The target was DegV domain-containing protein UU190 from Ureaplasma parvum serovar 3.

Target sequence: MLWKNLDELFLKYDRVVILTLSSGLSSYFESLSIIKEDYKDKHLVCIDSRSVSIGILWLVDEINLLLKNNPSDEELISLVKQRSQKIIGGVIVNNLDQLIAGGRVKKTKGIIAKALRLKLIVRWNGQLDFMDKTPNLSTAIDKLLDIIDNQNHWRTNGIKNIAILTDLENESQINSLKTSLQEKIRQTIEIKISYLPGCIYAHVGLNNFAILIEAK

Starting minibinder sequence: MKTLILVLLPYPASDDPDDDRKGPVVIAVERNPETGEATYYRGPVVPDDGDPDSILEASSNTSKPELLEEITREEFLEVLEKRTEFALRN

This is the structural model for those sequences.
Amino acid sequence: MLWKNLDELFLKYDRVVILTLSSGLSSYFESLSIIKEDYKDKHLVCIDSRSVSIGILWLVDEINLLLKNNPSDEELISLVKQRSQKIIGGVIVNNLDQLIAGGRVKKTKGIIAKALRLKLIVRWNGQLDFMDKTPNLSTAIDKLLDIIDNQNHWRTNGIKNIAILTDLENESQINSLKTSLQEKIRQTIEIKISYLPGCIYAHVGLNNFAILIEAK
Amino acid sequence: MKTLILVLLPYPASDDPDDDRKGPVVIAVERNPETGEATYYRGPVVPDDGDPDSILEASSNTSKPELLEEITREEFLEVLEKRTEFALRN
């Protein structure tokens, strides 16, 4: 936490924006309230990214674009919130052991899903929400893409950024997934491959992947 | 208005023995308002001595401008990718 010593930054900068990991994953944003009071006479802007991993980088890019217009602190907060709502994703989960152990899926539902070899579809919109299940991977990707579109309308608005987040090392598997996703989105945009963030890894285990889309 | 963006990445507890993340870190970005060019920074990684108060104090000290080391955008992303675990354990 940076609450004790922002004074030297304000000697060099007129405004300091603190961007935190999603408040749905940690209380870090909430804990900044103490620092905000200490710096109420300064341009200290605290923003809950509602994002993780490469999604935070995309939001940093958006903030830098917004800064071109020299917005007020309040305008910046409002506009960044609007952009963060365009960054939606989800996880396709094959390995339920970590979700069961962490209490995010009831033990009985997890045992049934493992027996049926189901793929769980978990939406990311600032937090993780169970949405659906299916035994077929291609169908799971289709369902996840529909869930994301329902939130950020990427089919009509267009895709600004898209990534597959994975801890897989098998290039053939990664390329197959990338090709399948490319065909399904029907847009000529580079699909980034990024590391599966530890937050998702800690909850869902290995051999899973996430898709993250920033709509235009 | 000269603006610095800070991203606060608290230290995650990790079970991975190959994890080289040693403590909390601040990463930062500033944008030249005239050219639009972005520059990325990383503060020093604070050694983990296991004291929660020490971690919080050391994290606040990594925001000093003279301690920010310029890094690439790719290195900035790598820090983001590897440091989100801590948020889930809280």

All structures and outcomes here were computed, and none was measured.

## Round 1: T3V and P10M

In the binder's first strand, T3 hydrogen-bonded to target R15 and touched L67, while P10 rested on target Y28. With T3V and P10M, the design scored level with the starting sequence, which remained the reference, the best design so far. Valine kept both neighbors without the hydrogen bond, and methionine found no steady partner, suggesting that neither lost interaction was essential.

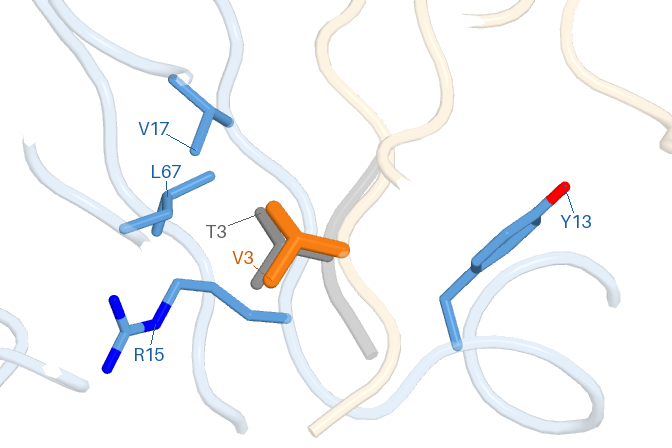
T3V near target Y13, R15, V17 and L67, with the old side chain gray, the new one orange and target residues blue. Dashes in these pictures mark polar contacts in a single prediction; some don't hold up in repeat predictions, and the text doesn't count them.

## Round 2: R31Y and S63F

R31Y, in the second strand, and S63F, in the first helix, replaced side chains that hydrogen-bonded to the target backbone at N64 and N5, respectively. The pair was predicted to be harmless but no help, and was not kept. Tyrosine lay against target L67 and K68, and phenylalanine against W3, N5, L6 and L9. The added packing may only have offset the lost hydrogen bonds.

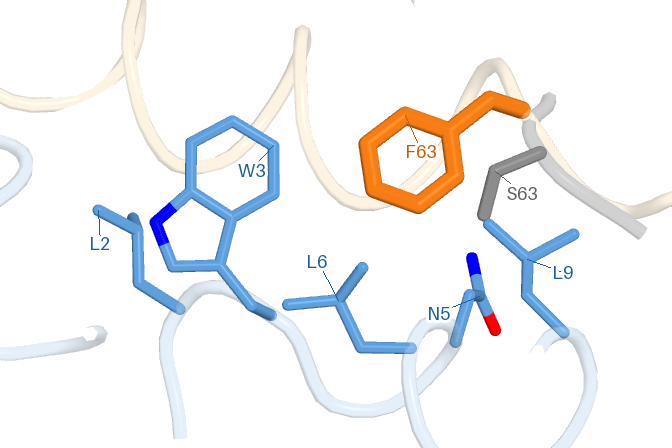
S63F with target L2, W3, N5, L6 and L9.

## Round 3: P10F and P65K

P10F changed the strand residue beside target Y28, and P65K replaced a loop proline that touched target E8, L9 and K12. This variant scored below the reference. Phenylalanine still met Y28, but lysine held no steady contact and the binder shifted. Since position 10 had tolerated methionine, the likelier cause was trading the proline's packing for a flexible positive charge near target K12.

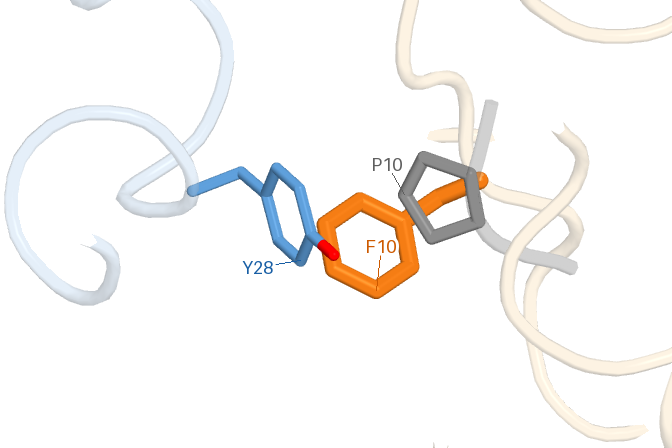
P10F with target Y28.

## Round 4: A28R and R31F

A28R and R31F both lay in the second strand, where A28 had no regular partner and R31 bonded to the backbone of target N64. Together they were computed to be favorable, and the variant became the reference. Binder R28 leaned on target Y13 and hydrogen-bonded to it in place of binder E30, despite the nearby positive charge of target K12. F31 covered target N64 and K68. Either could have contributed, although an aromatic ring at 31 had brought no net gain in round 2.

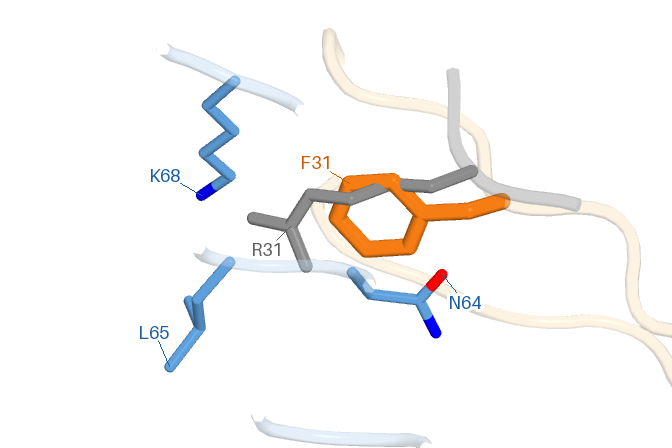
R31F with target N64, L65 and K68.

## Round 5: E81N and E85S

In the second helix, binder E81 hydrogen-bonded to target S194 and the Y195 backbone, while E85, in the following loop, touched target P197 and C199. E81N with E85S was computed to be neutral, so the reference stood. Asparagine preserved both bonds and added one to target S53, and serine stayed against C199. This patch seemed to need hydrogen-bonding groups more than negative charge.

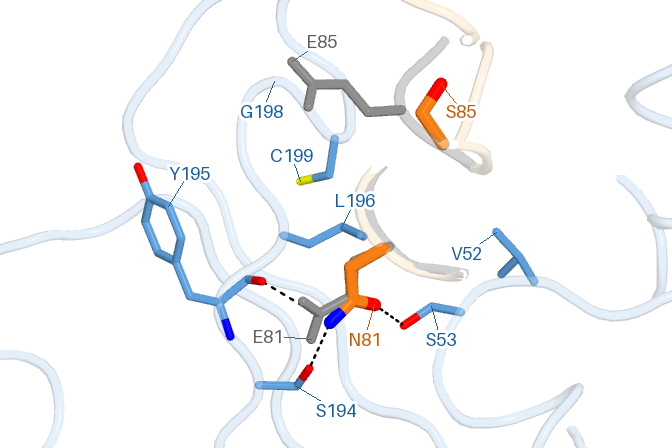
E81N and E85S with target S53, S194, Y195, L196 and C199.

## Round 6: E30L and I55L

E30L altered a second-strand residue that only grazed target Y13, and I55L a first-helix residue seated against target Y28 and I35. By the model, the result was less likely to bind than the reference. L30 made contact with Y13, but L55 met target M1 instead of its former partners, and the first strand lost some packing. Isoleucine branches closer to the backbone than leucine, and that shape may have fitted better.

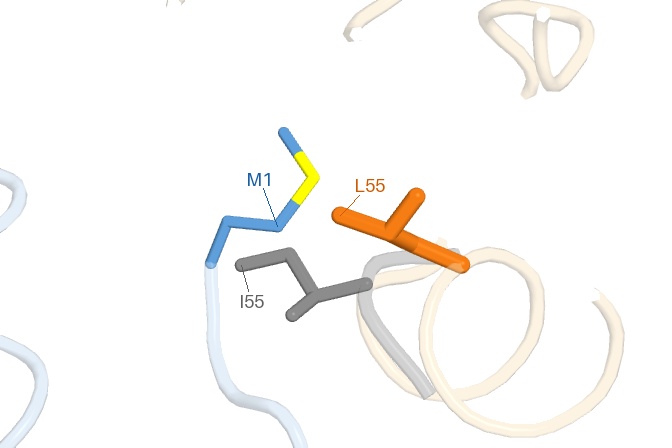
I55L with target M1, the old binder overlaid on the new pose.

## Round 7: L56S and E81D

Binder L56, in the first helix, sat among target K4, N5, L6 and I35, and E81 bonded to target S194 and Y195. Shortening both, through L56S and E81D, was predicted to be harmful. Serine touched only target L2, whereas aspartate still made hydrogen bonds, to S53 and S194. Loss of the leucine's nonpolar bulk was the more plausible cause.

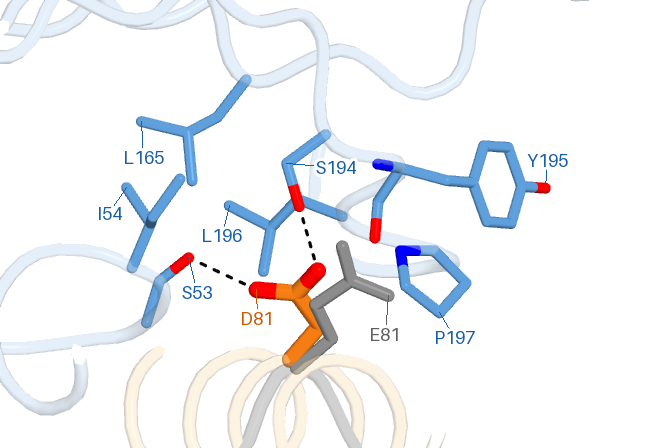
E81D with target S53, I54, S194, Y195 and L196.

## Round 8: L56S and E85A

L56S again removed the leucine lying against target K4, N5, L6 and I35, now alongside E85A at the loop position by target P197 and C199. The design scored below the reference. The binder shifted, with serine retaining only K4 and alanine meeting target G198. Two losses sharing L56S pointed to that substitution, though it was never tested alone.

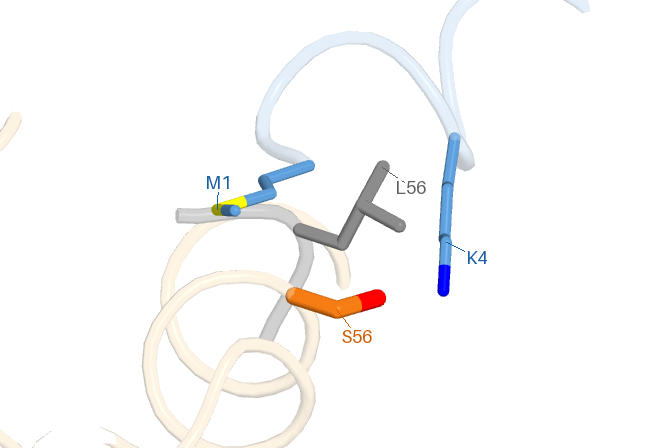
L56S with target M1 and K4, the old binder overlaid on the new pose.

## Round 9: S60L and L88Q

S60L enlarged a first-helix residue that brushed target W3, N5 and L6, while L88Q replaced a loop leucine touching target L25 and I200. The combination was computed to be unfavorable. L60 reached target W3, I18 and I35, and Q88 stayed on L25 while its backbone bonded to target H203. Meanwhile, first-strand contacts with target I18, T20 and L67 disappeared. The new leucine may have crowded that strand, or the polar glutamine may have suited its nonpolar surroundings poorly.

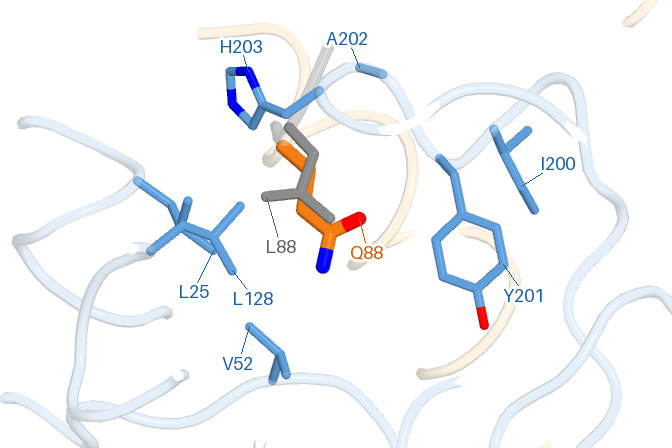
L88Q with target L25, I200 and H203.

## Round 10: M1D and R73E

At the binder's N-terminus, M1 touched target D14, R15 and H43, and its backbone bonded to N70. In the second helix, R73 lay on target L57 and formed a salt bridge with D61. M1D with R73E scored about the same as the reference and was set aside. D1 lost the methionine's contacts and sat near target D14, while E73 kept L57 but faced D61. The contacts did not explain why these like-charge pairings were tolerated.

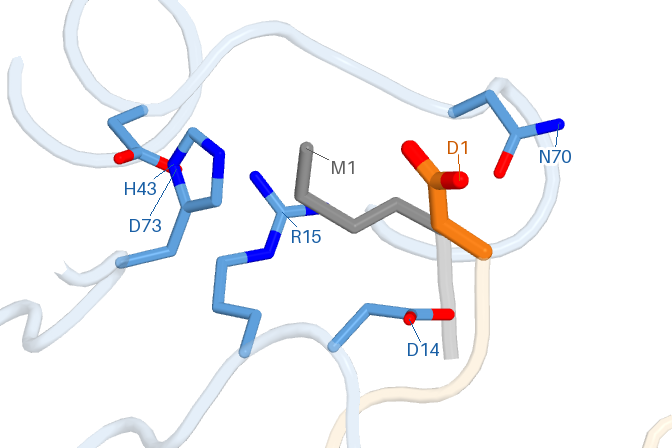
M1D with target D14, R15, H43 and N70.

## Round 11: G50L and R89N

G50L and R89N changed loop residues at the fringe of the interface, the first near target Y28 and S31, the second near C199 and A202. By the model, binding was about as likely as before, and neither was retained. Leucine settled on Y28 and asparagine on target I200. Such peripheral contacts apparently added little.

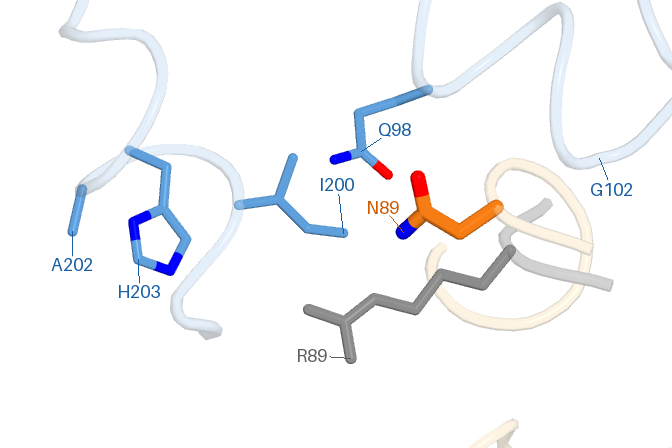
R89N with target I200, A202 and H203.

## Round 12: S59L and E85S

Binder S59, in the first helix, only just reached target L6, L9 and I18, and loop residue E85 touched target P197 and C199. S59L with E85S was predicted to be helpful, and both entered the reference. Leucine nestled against L6 and I18, while S85 had no lasting contact. Because E85S had been part of a neutral pair in round 5, the gain probably came from leucine filling a hydrophobic space that serine had left open.

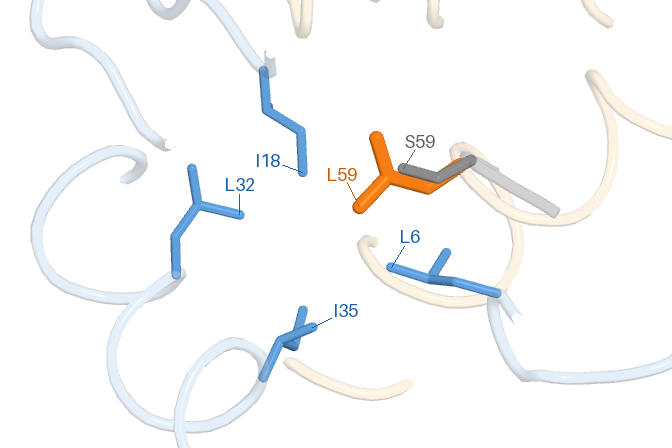
S59L with target L6, I18, L32 and I35.

## Round 13: T3Q and I5W

T3Q and I5W enlarged two first-strand residues: T3, bonded to target R15, and I5, resting on target I63 and L67. The variant scored on a par with the reference and was not adopted. Glutamine preserved the R15 bond. Tryptophan added contacts with target V17, L19 and V60 and a hydrogen bond to N64, but binder M1 lost its hold on several neighbors. A broader footprint at position 5 did not appear to be enough.

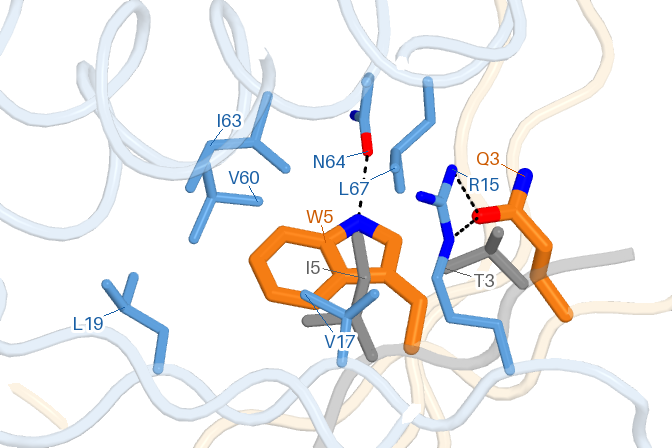
I5W and T3Q with target R15, V17, L19, V60, I63, N64 and L67.

## Round 14: T3A and S60T

T3A removed the strand hydroxyl bonded to target R15, and S60T added a methyl group to the helix residue beside target N5. The computed effect was neutral, leaving the reference unchanged. Alanine still touched target R15 and L67, and threonine bonded to the N5 backbone. As with valine earlier, the side-chain hydrogen bond at position 3 seemed dispensable.

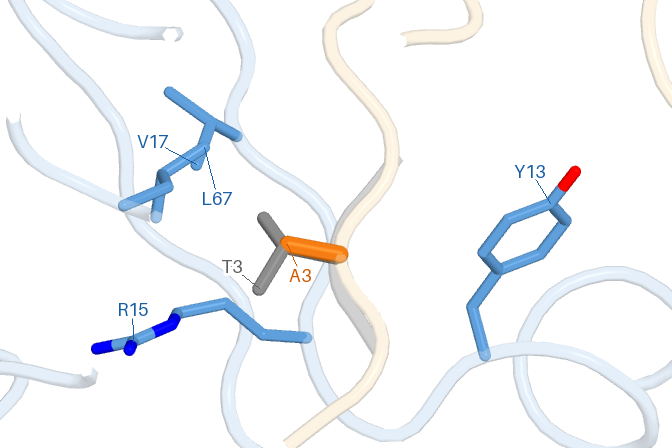
T3A with target Y13, R15, V17 and L67.

## Round 15: E81D and S85A

E81D shortened the helix residue bonded to target S194 and Y195, and S85A changed a loop residue with no steady partner. The substitutions were predicted to be harmless, without a gain, and were not carried forward. Aspartate bonded to target S53 and S194, perhaps compensating for the lost Y195 bond, while alanine only skimmed the surface. This strengthened the case that L56S had caused the loss in round 7.

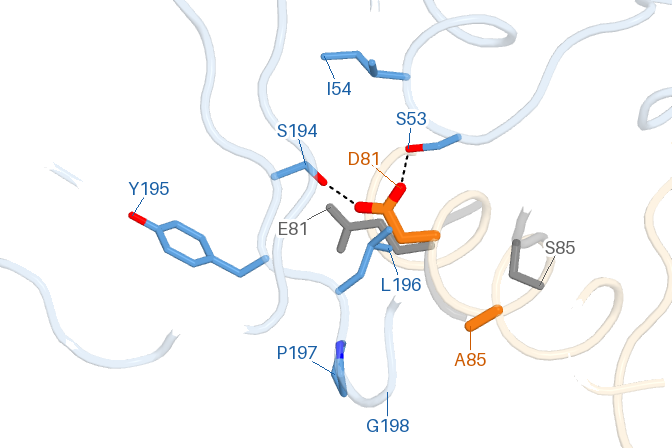
E81D and S85A with target S53, S194, Y195, L196, P197 and G198.

## Round 16: F31N and A87D

F31N replaced the second-strand ring lying on target N64 and K68, and A87D put a charge on a loop residue that scarcely met target L25. The design scored about even with the reference, which was retained. Asparagine touched target N64 and L67, and aspartate stayed at the margin. The ring thus appeared optional, hinting that A28R had mattered more in round 4.

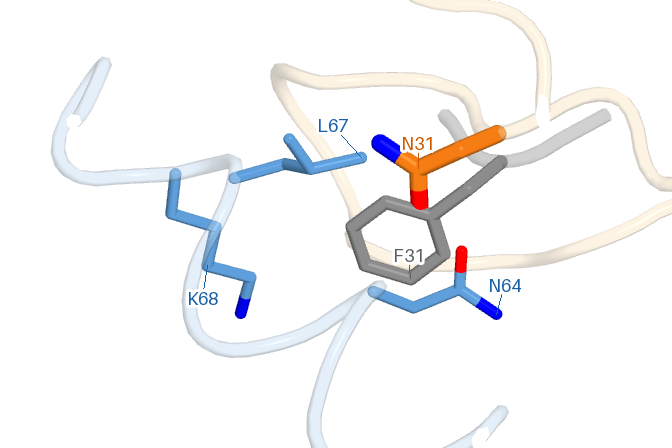
F31N with target N64, L67 and K68.

## Round 17: P24I and E81N

P24I replaced a second-strand proline against target Y28, and E81N the helix glutamate bonded to target S194 and Y195. This variant scored slightly above the reference and replaced it. Isoleucine stayed on Y28, while asparagine bonded to target S53 and S194 and touched Y195. Isoleucine generally suits a strand better than proline, which might explain the small gain, since E81N had earlier been part of a neutral pair.

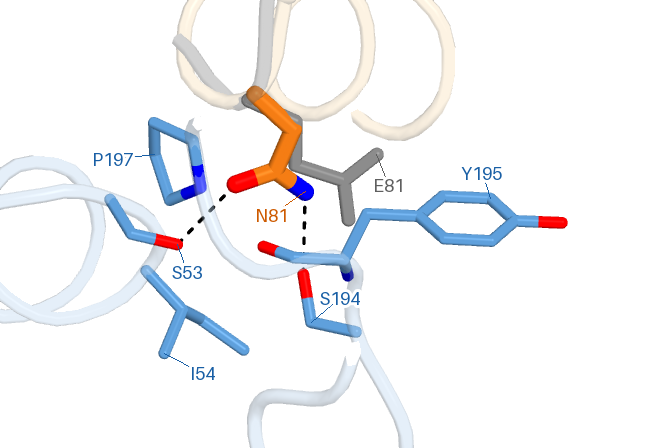
E81N with target S53, I54, S194, Y195 and P197.

## What the target wants from a binder

The best design came from round 17. It carried P24I, A28R, R31F, S59L, E81N and E85S, and scored far above the start, with a confidently predicted interface.

Final sequence: MKTLILVLLPYPASDDPDDDRKGIVVIRVEFNPETGEATYYRGPVVPDDGDPDSILEALSNTSKPELLEEITREEFLEVLNKRTSFALRN

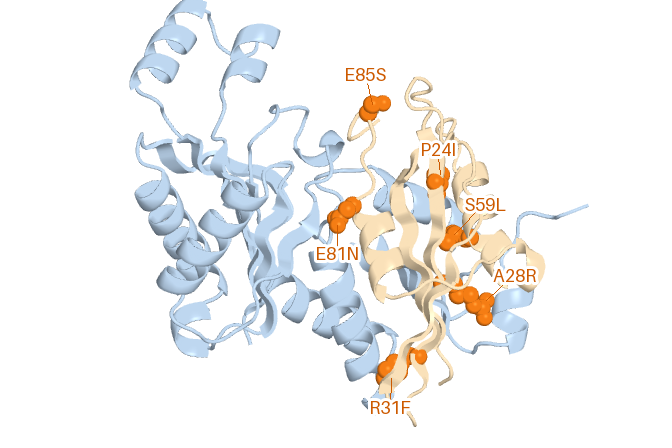
The final complex, with the target pale blue, the binder pale orange and side chains that differ from the start as orange spheres.

The predictions favored a binder whose first strand paired with the target's, through backbone hydrogen bonds from binder K2, L4, L6 and L8 to target D14, R15, V17 and L19. Side chains at binder positions 3 and 5 had room to vary.

On the first helix, they favored well-fitted aliphatic residues: I55 against target I35, L56 against L6 and I35, and L59 against I18. The second helix laid nonpolar F76, L77 and L80 over target I54, I56, L57 and V60, though these were never varied. Position 81 suited a hydrogen-bonding partner for target S194, charged or not. On the second strand, the preferred combination placed isoleucine on target Y28, arginine on Y13 and an apparently replaceable phenylalanine on N64.

The predictions argued most consistently against serine at binder position 56. P65K, I55L, S60L and L88Q also warranted caution, although each was seen in only one unfavorable pair. Extra contacts at the fringe brought no predicted benefit.